Nanobody design against Aca2

The target was the anti-CRISPR-associated protein Aca2 from Gammaproteobacteria.

Target sequence: MTHYELQALRKLLMLEVSEAAREIGDVSPRSWQYWESGRSPVPDDVANQIRNLTDMRYQLLELRTEQIEKAGKPIQLNFYRTLDDYEAVTGKRDVVSWRLTQAVAATLFAEGDVTLVEQGGLTLE

Starting nanobody, numbered sequentially along the chain: DVQLVESGGGLVQPGGSLRLSCAASESLSSIVLMAWYRQGPGEQRELVAVILNNRLEIYADSVKGRFTISRDNAKNMVYLLMSNLRPEDTAVYYCNRGSKGPWGQGTQVTVSS

This is the structural model for those sequences.
């Protein structure tokens, strides 16, 4: 995995550097930045974990697309702007789960498949 | 590399239950994603269940409400509790980290009357 590919996948998952460093790398933000700058090679385990999360993002998109097609009409998805908002609705304080939910919702919205709301929409658990 | 070993498969009657186990060679606490897949005879391997940390659980529609994924980081174990088993659940079951390989030996589940 190249340093550009690592950065691209982190951004695709909507993770901040500090979040990816802690949750995926178990390292400081500075160590993660060394990987993304090309100063240090990307560890194989880190590359595997972010690829696996990215592949799961695609699998979730496929599942939600099937739900939208079955509904036959536009659906509204909750978009949780903060971890606190995500926790308030789901009862879960997990950064990766929150960011993955955001990434899926944003993609479906951008493709014209859903509208986004702050509350009262479908929860993507 | 973390080594993963599946166990707990067997022959069971329709409507029965099994618990599959996935033993990790090292701590799971640093591993965000764990998943179960299955492959029936002549079929493609399919996703069955995913756990992100201990908090987000995702299931294939075919097993939702019948299967439960869980993990015990203290024991370095991932589990798949299967209930109300059907003949179509017959497959080799694999655990991994959401990767597309390499795959372990898996554990055979056979549901037959």
């Amino acid at each position: 995995m190249t340093h550009y590919e690592l950065q691209a996948l982190r951004k695709l998952l909507m993770l901040e550097v500090s979040e990816a460093a802690r949750e995926i790398g178990d390292v400081s933000p500075r160590s993660w930045q060394y990987w993304e700058s090309g100063r240090s090679p990307v560890p194989d385990d880190v590359a595997n974990q972010i690829r696996n999360l990215t592949d799961m993002r695609y699998q979730l998109l496929e599942l939600r697309t099937e739900q939208i097609e079955k509904a036959g009409k536009p659906i509204q998805l909750n978009f949780y702007r903060t971890l606190d908002d995500y926790e308030a609705v789901t009862g879960k304080r997990d950064v990766v789960s929150w960011r993955l939910t955001q990434a899926v919702a944003a993609t479906l919205f951008a493709e014209g498949d859903v509208t986004l709301v702050e509350q009262g929409g479908l929860t993507l658990e | 590399d973390v080594q993963l070993v599946e166990s707990g498969g067997g022959l069971v009657q329709p409507g029965g239950s099994l618990r599959l186990s996935c033993a990790a060679s090292e701590s799971l606490s640093s591993i965000v994603l764990m998943a179960w897949y299955r492959q029936g005879p002549g079929e493609q391997r399919e996703l069955v269940a995913v756990i992100l940390n201990n908090r987000l659980e995702i299931y294939a529609d075919s097993v939702k409400g019948r299967f439960t994924i869980s993990r015990d980081n203290a024991k370095n174990m991932v589990y798949l509790l299967m209930s109300n088993l059907r003949p179509e659940d017959t497959a080799v079951y694999y655990c991994n980290r959401g990767s597309k390989g390499p795959w372990g030996q898996g554990t055979q589940v056979t549901v037959s009357s």

All structures and outcomes described here were computational predictions, untested by experiment.

The first step made two mutations in the nanobody's CDR2, p.Arg55Thr and p.Ile58Val. Arg55 had hydrogen-bonded to target Lys92 and Arg93 and rested on Asp94, while Ile58 touched target Leu60. The variant was predicted to bind more tightly and became the current lead. Thr55 lay against target Lys92 and hydrogen-bonded to Asp94 and Ser97, and Val58 kept the Leu60 contact. A short hydroxyl side chain may have suited this polar loop, though neither mutation was tested alone.

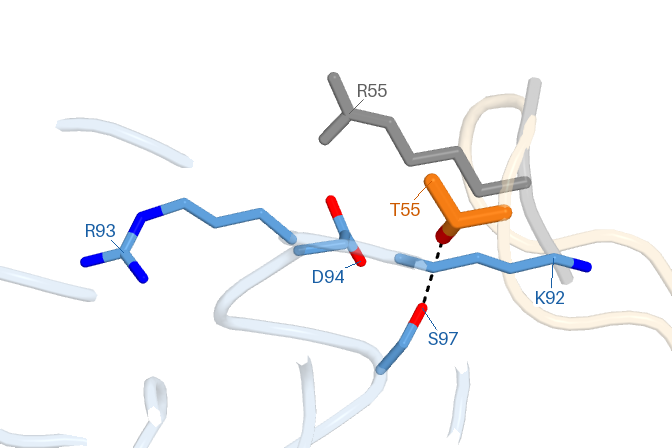
Mutation p.Arg55Thr, with the old side chain in gray, the new in orange, and target Lys92, Arg93, Asp94 and Ser97 in blue. The close-ups each come from a single predicted structure, whose polar contacts are dashed; the description keeps to bonds found in a majority of the models.

Next came p.Leu33Met in CDR1 and p.Lys100Gly in CDR3. Leu33 had packed against target Leu53 and Met56, and Lys100 had formed a salt bridge with target Asp55. Computed binding went down, and the complex could not be modelled reliably. Either methionine's flexibility or the missing charge could have been responsible.

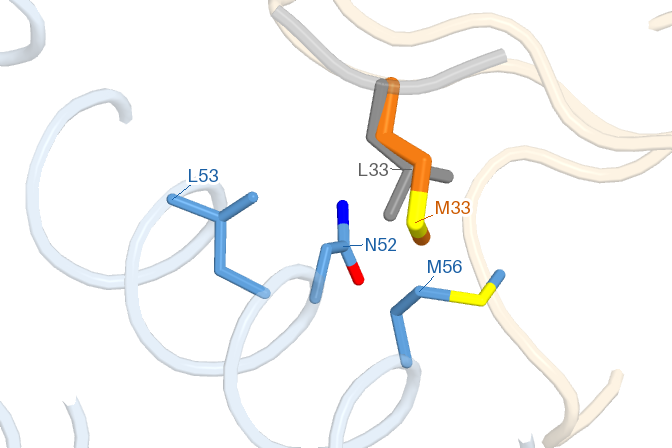
Mutation p.Leu33Met beside target Asn52, Leu53 and Met56.

The same leucine was replaced in p.Leu33Tyr, paired with p.Arg97Asp at a CDR3 residue whose backbone bonded to target Asn52. The predicted loss was large, with no dependable binding geometry. Tyrosine may have crowded the hydrophobic patch, and aspartate may have been repelled by nearby target Asp45.

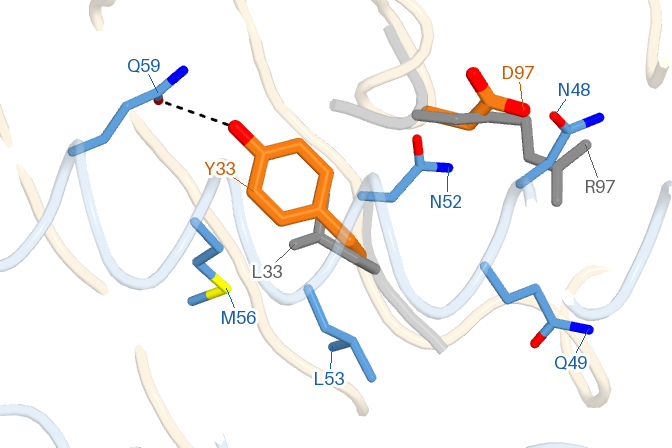
Mutations p.Leu33Tyr and p.Arg97Asp with target Gln49, Asn52, Leu53 and Met56.

The fourth step combined p.Leu56Asp in CDR2 with p.Ser99Lys in CDR3. Leu56 had touched target Ser97 and Glu125, and Ser99 had touched target Gln59. This variant was predicted to bind far more weakly, and its placement was uncertain. An acid close to target Glu125 was one possible cause, and the longer side chain at 99 another.

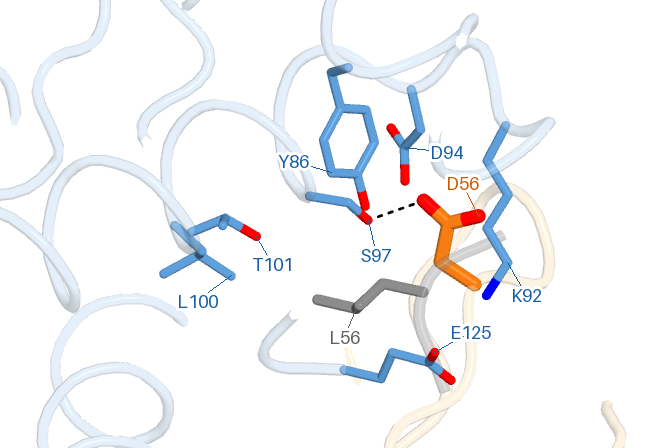
Mutation p.Leu56Asp near target Lys92, Asp94, Ser97 and Glu125.

Mutations p.Val32Lys in CDR1 and p.Leu52Trp in CDR2 followed. Val32 had contacted target Val96 and made a backbone hydrogen bond to Gln49, while Leu52 leaned on target Leu100. The pair was predicted to be deleterious. No convincing complex emerged, perhaps because these nonpolar contacts could not accommodate a charge or a large ring.

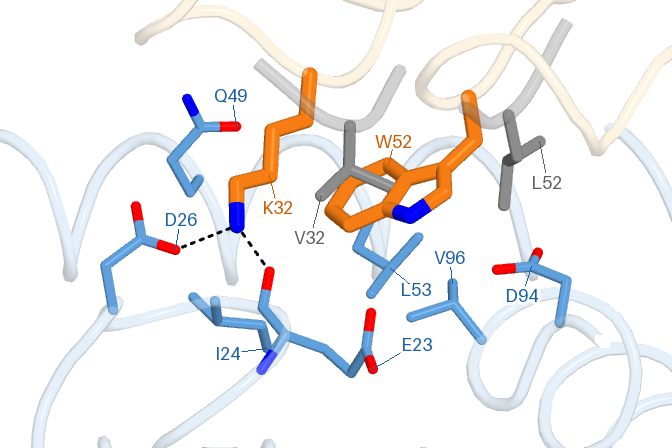
Mutations p.Val32Lys and p.Leu52Trp among target Ile24, Gln49, Leu53 and Val96.

In the sixth step, p.Val50Ala shortened a CDR2 residue resting on target Met56, and p.Gly98Arg enlarged a CDR3 residue that grazed target Asn52. Computed binding fell sharply, leaving no trustworthy pose. Lost packing or a lack of room for arginine could have explained it.

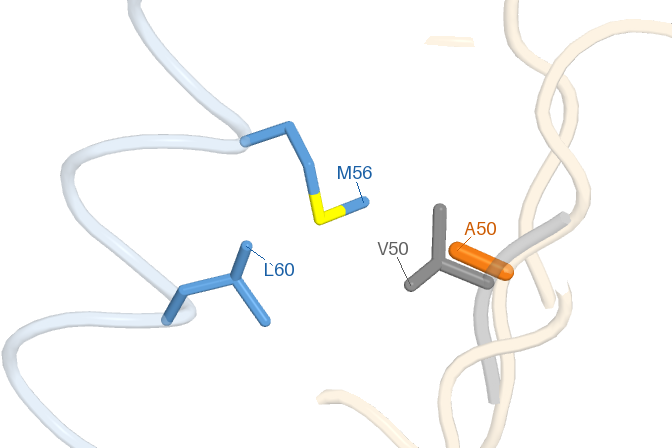
Mutation p.Val50Ala with target Met56 and Leu60.

Then p.Leu33His was tried with p.Tyr59Gly. Leu33 had sat on target Leu53 and Met56, whereas Tyr59 in CDR2 only brushed target Leu63 and Gln67. The variant was predicted to bind worse and could not be placed with confidence. Like the earlier replacements, this suggested a preference for leucine at 33, although each had come with a second mutation.

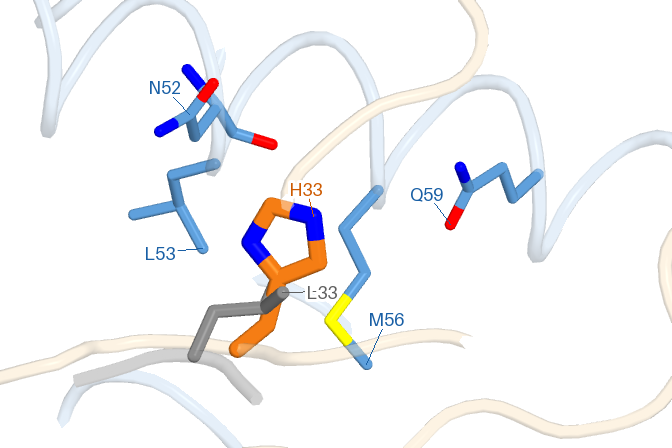
Mutation p.Leu33His facing target Asn52, Leu53, Met56 and Gln59.

The eighth step introduced p.Leu56Arg, where leucine had met target Ser97 and Glu125, and p.Lys100Arg, where lysine had paired with target Asp55. The change was predicted to be about neutral and was not kept. Arg56 hydrogen-bonded to target Ser97 and Thr101, and Arg100 preserved the salt bridge but approached target Arg51. That like charge, along with packing lost at nanobody positions 52, 53 and 55, may have offset the new bonds.

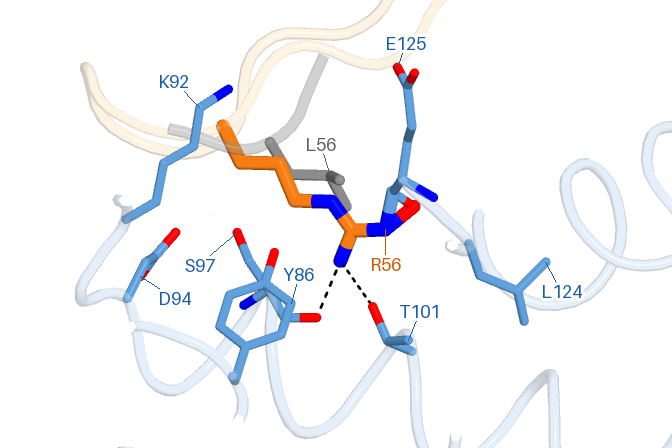
Mutation p.Leu56Arg near target Ser97, Thr101 and Glu125.

With p.Val50Tyr and p.Gly98Ala, the valine on target Met56 and the glycine skimming target Asn52 were changed again. The result was a predicted loss. Tyr50 reached target Met56 and Gln59 and hydrogen-bonded to Asp55, while Ala98 remained marginal. However, nanobody Leu47 left target Met56, Val32 left target Val96, and Leu52 changed partners, so the ring probably disturbed the surrounding fit.

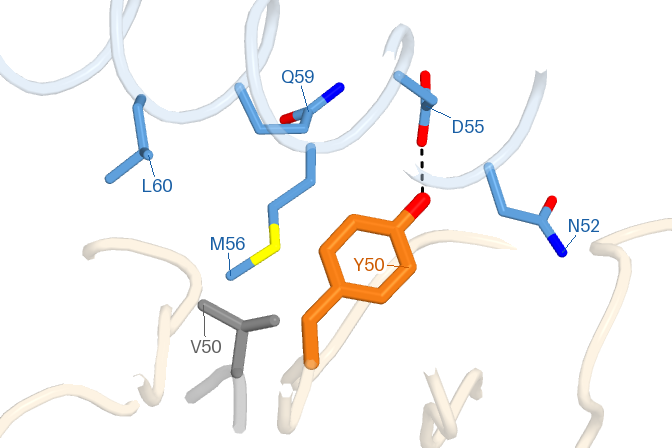
Mutation p.Val50Tyr with target Asp55, Met56 and Gln59.

The tenth step paired p.Asn53Tyr with p.Arg97Tyr. Asn53 in CDR2 had hydrogen-bonded to target Asp94, and the backbone of Arg97 to target Asn52. Much weaker binding was predicted, without a reliable structure to interpret. Bulky rings plausibly disrupted one or both polar sites.

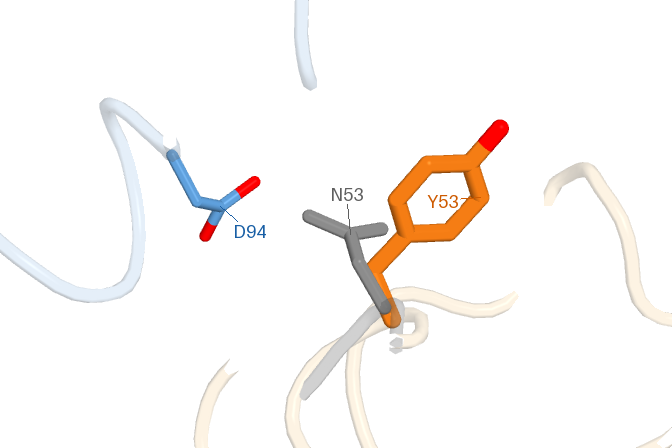
Mutation p.Asn53Tyr, overlaid on the earlier design's pose, beside target Asp94.

Next, p.Ser30Arg altered a CDR1 residue whose backbone bonded to target Gln49, and p.Val58Ile restored isoleucine where valine had touched target Leu60. Computed binding went up, and both mutations entered the current lead. Arg30 kept the backbone bond, Ile58 reached target Leu124 as well as Leu60, and nanobody Lys64 bonded to the backbone of target Glu125. The extra packing may have helped, as may a positive charge near target Asp26.

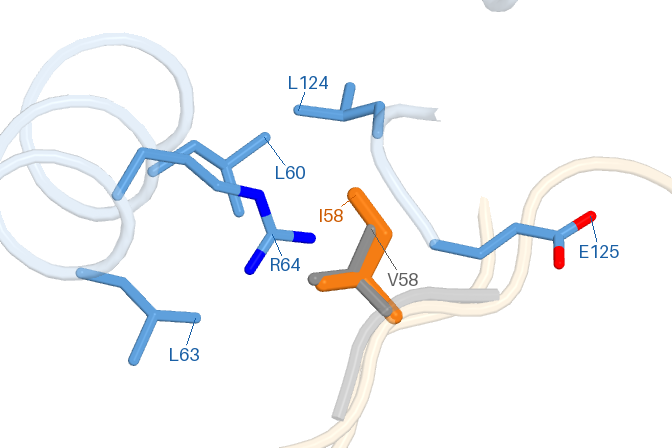
Mutation p.Val58Ile with target Leu60, Leu124 and Glu125.

The twelfth step made p.Arg97Lys and p.Ser99Leu. In the current lead, Arg97 formed a salt bridge with target Asp45 and a backbone bond to Asn52, while Ser99 lightly touched target Asp55 and Gln59. The pair was predicted to be strongly deleterious, and the binding mode became uncertain. Arginine's reach may have mattered beyond its charge, or leucine may have fitted poorly among polar neighbors.

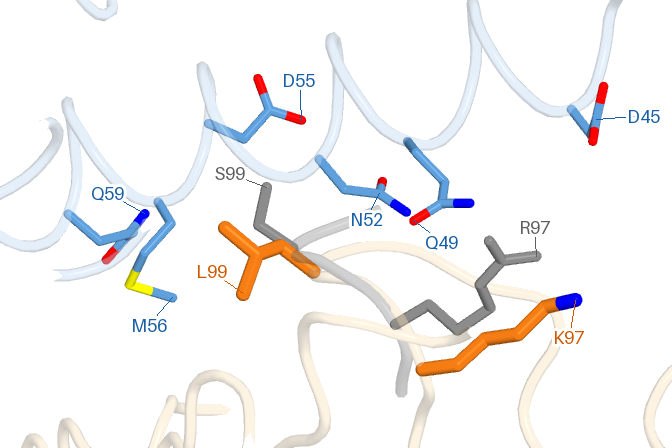
Mutations p.Arg97Lys and p.Ser99Leu with target Asp45, Asn52, Asp55 and Gln59.

Then p.Leu52Val shortened the residue lying on target Leu100, and p.Gly101Glu added a side chain at a CDR3 position with no consistent contact. The variant was predicted to bind better and became the current lead. Val52 settled on target Val96 and Ser97, Glu101 hydrogen-bonded to target Asn52, and nanobody Val32 gained target Leu53. Closer seating, the new bond or both may have contributed.

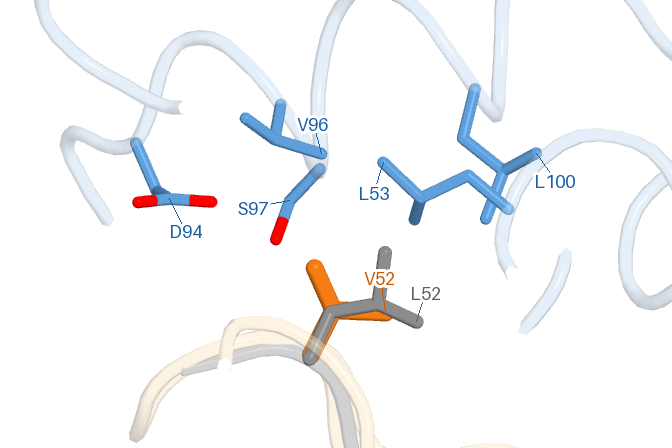
Mutation p.Leu52Val among target Val96, Ser97 and Leu100.

The fourteenth step brought p.Val32Ser and p.Leu56Ser. Val32 had packed against target Leu53 and Val96 and bonded to Gln49, and Leu56 had touched target Ser97. Predicted binding weakened. Ser56 hydrogen-bonded to target Ser97, but Ser32 made only glancing contacts, and nanobody Thr55 and Ile58 lost some packing. Removing a hydrophobic anchor at 32 seemed the likelier cause.

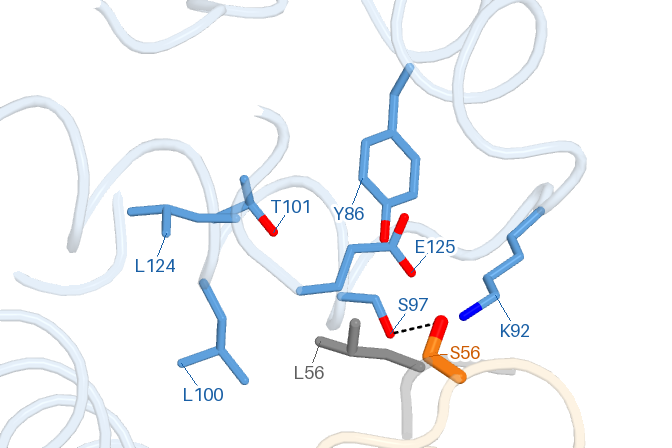
Mutation p.Leu56Ser near target Lys92, Ser97 and Leu124.

Mutations p.Ile31His and p.Glu101Gln came next. Ile31 in CDR1 had scarcely reached target Gln49, and Glu101 had bonded to target Asn52. Computed binding declined. Both new residues kept those contacts, which left the outcome unexplained locally. Elsewhere, nanobody Arg97 lost its salt bridge to target Asp45, and Val32 slipped off target Leu53.

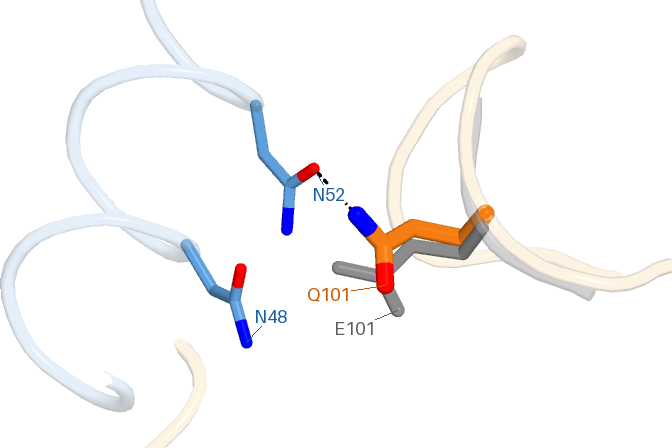
Mutation p.Glu101Gln beside target Asn48 and Asn52.

In the sixteenth step, p.Val52His replaced the valine on target Val96 and Ser97, and p.Glu101Ser replaced the glutamate bonded to target Asn52. A large predicted loss followed. His52 still touched target Val96 and bonded to Asp94, but Ser101 had no lasting contact, and nanobody Arg30, Val32 and Asn53 each lost an interaction. Histidine may have displaced its neighbors, while serine was probably too short to reach.

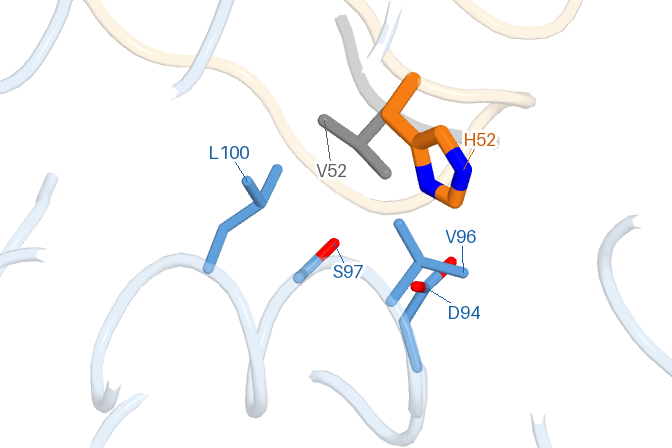
Mutation p.Val52His with target Asp94, Val96 and Ser97.

The following step combined p.Arg30Ile and p.Ser99Gly. By then, Arg30 formed a salt bridge with target Asp26, and Ser99 hydrogen-bonded to target Asp55. The variant was predicted to bind far worse. Both interactions vanished, although Ile30 retained the backbone bond to target Gln49. CDR3 traded its bonds from Arg97 to target Asp45 and from Glu101 to target Asn52 for others farther along the helix. The missing charge or a looser loop could have been the cause.

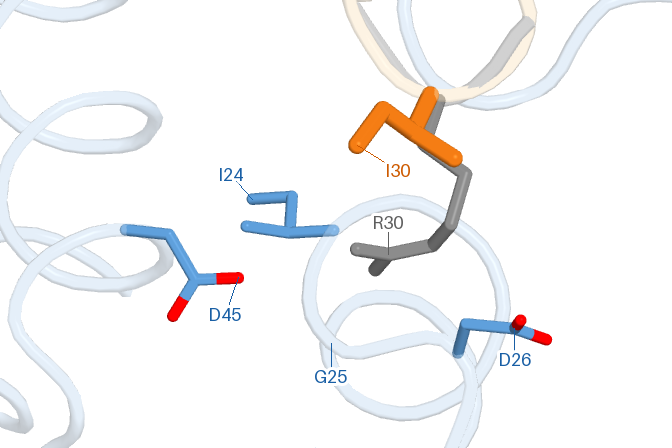
Mutation p.Arg30Ile near target Ile24, Gly25, Asp26 and Asp45.

The eighteenth step made p.Val32Ile, at the residue against target Leu53 and Val96, and p.Leu56Asn, at the one against target Ser97. Together they were predicted to be beneficial and were carried forward. Ile32 kept valine's contacts and added packing against target Ile24 and Gln49, while Asn56 hydrogen-bonded to target Lys92 and Ser97. Fuller packing and a better polar match apparently outweighed lost contacts, including those with target Leu124 and Glu125.

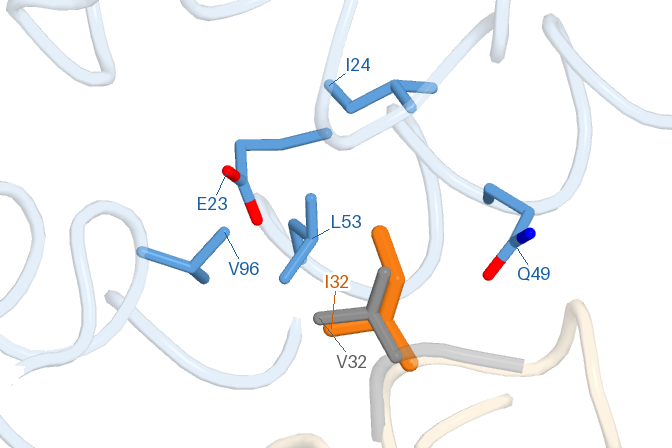
Mutation p.Val32Ile among target Ile24, Gln49, Leu53 and Val96.

Mutations p.Ile58Leu and p.Tyr59Phe then changed the isoleucine on target Leu60 and the tyrosine at the edge of target Leu63. Computed binding dropped. Both new residues merely grazed target Glu125, and nanobody Asn56 exchanged its side-chain hold on target Lys92 for a backbone bond. Since isoleucine and valine had both reached target Leu60, branching close to the backbone may have mattered at 58.

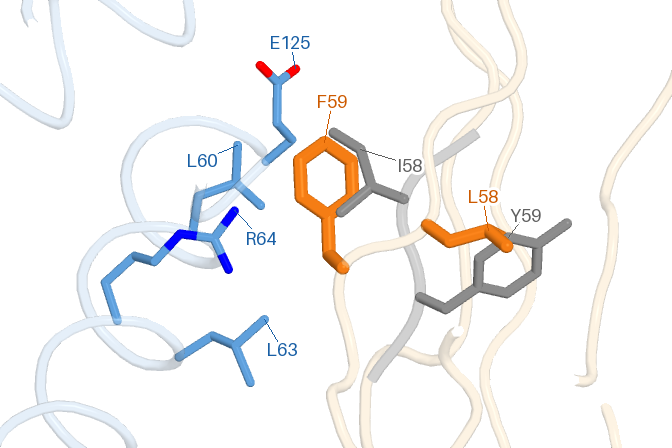
Mutations p.Ile58Leu and p.Tyr59Phe with target Leu60, Leu63, Arg64 and Glu125.

The best design came from the eighteenth step and was predicted to bind far more tightly than the starting nanobody. It carried p.Ser30Arg, p.Val32Ile, p.Leu52Val, p.Arg55Thr, p.Leu56Asn and p.Gly101Glu.

Final sequence: DVQLVESGGGLVQPGGSLRLSCAASESLSRIILMAWYRQGPGEQRELVAVIVNNTNEIYADSVKGRFTISRDNAKNMVYLLMSNLRPEDTAVYYCNRGSKEPWGQGTQVTVSS

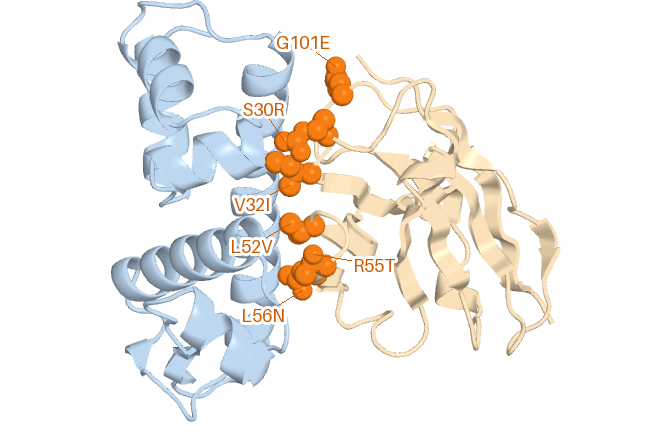
The final complex, with Aca2 in pale blue, the nanobody in pale orange and side chains that differ from the start as orange spheres.

Because mutations always came in pairs, preferences at single positions remained inferences. The predictions favored a core of medium-sized aliphatic side chains on the nanobody: Ile32 against target Ile24, Leu53 and Val96; Leu33, Leu47 and Val50 around target Met56; Val52 on target Val96; and Ile58 on target Leu60. Beside that core they favored compact polar residues, Asn53, Thr55 and Asn56, facing target Lys92, Asp94 and Ser97. Positive charges at nanobody positions 30, 97 and 100 complemented target Asp26, Asp45 and Asp55, respectively. Glutamate was also favored at 101, although its bond to target Asn52 was not among the final contacts.

The predictions disfavored pairs of mutations that put rings at nanobody positions 33, 50, 52 or 53, a polar or charged residue at 32, or an acid at 56, as well as those replacing Arg30, Arg97, Gly98 or Ser99. A new hydrogen bond was generally not enough to raise computed binding when the hydrophobic core lost its fit.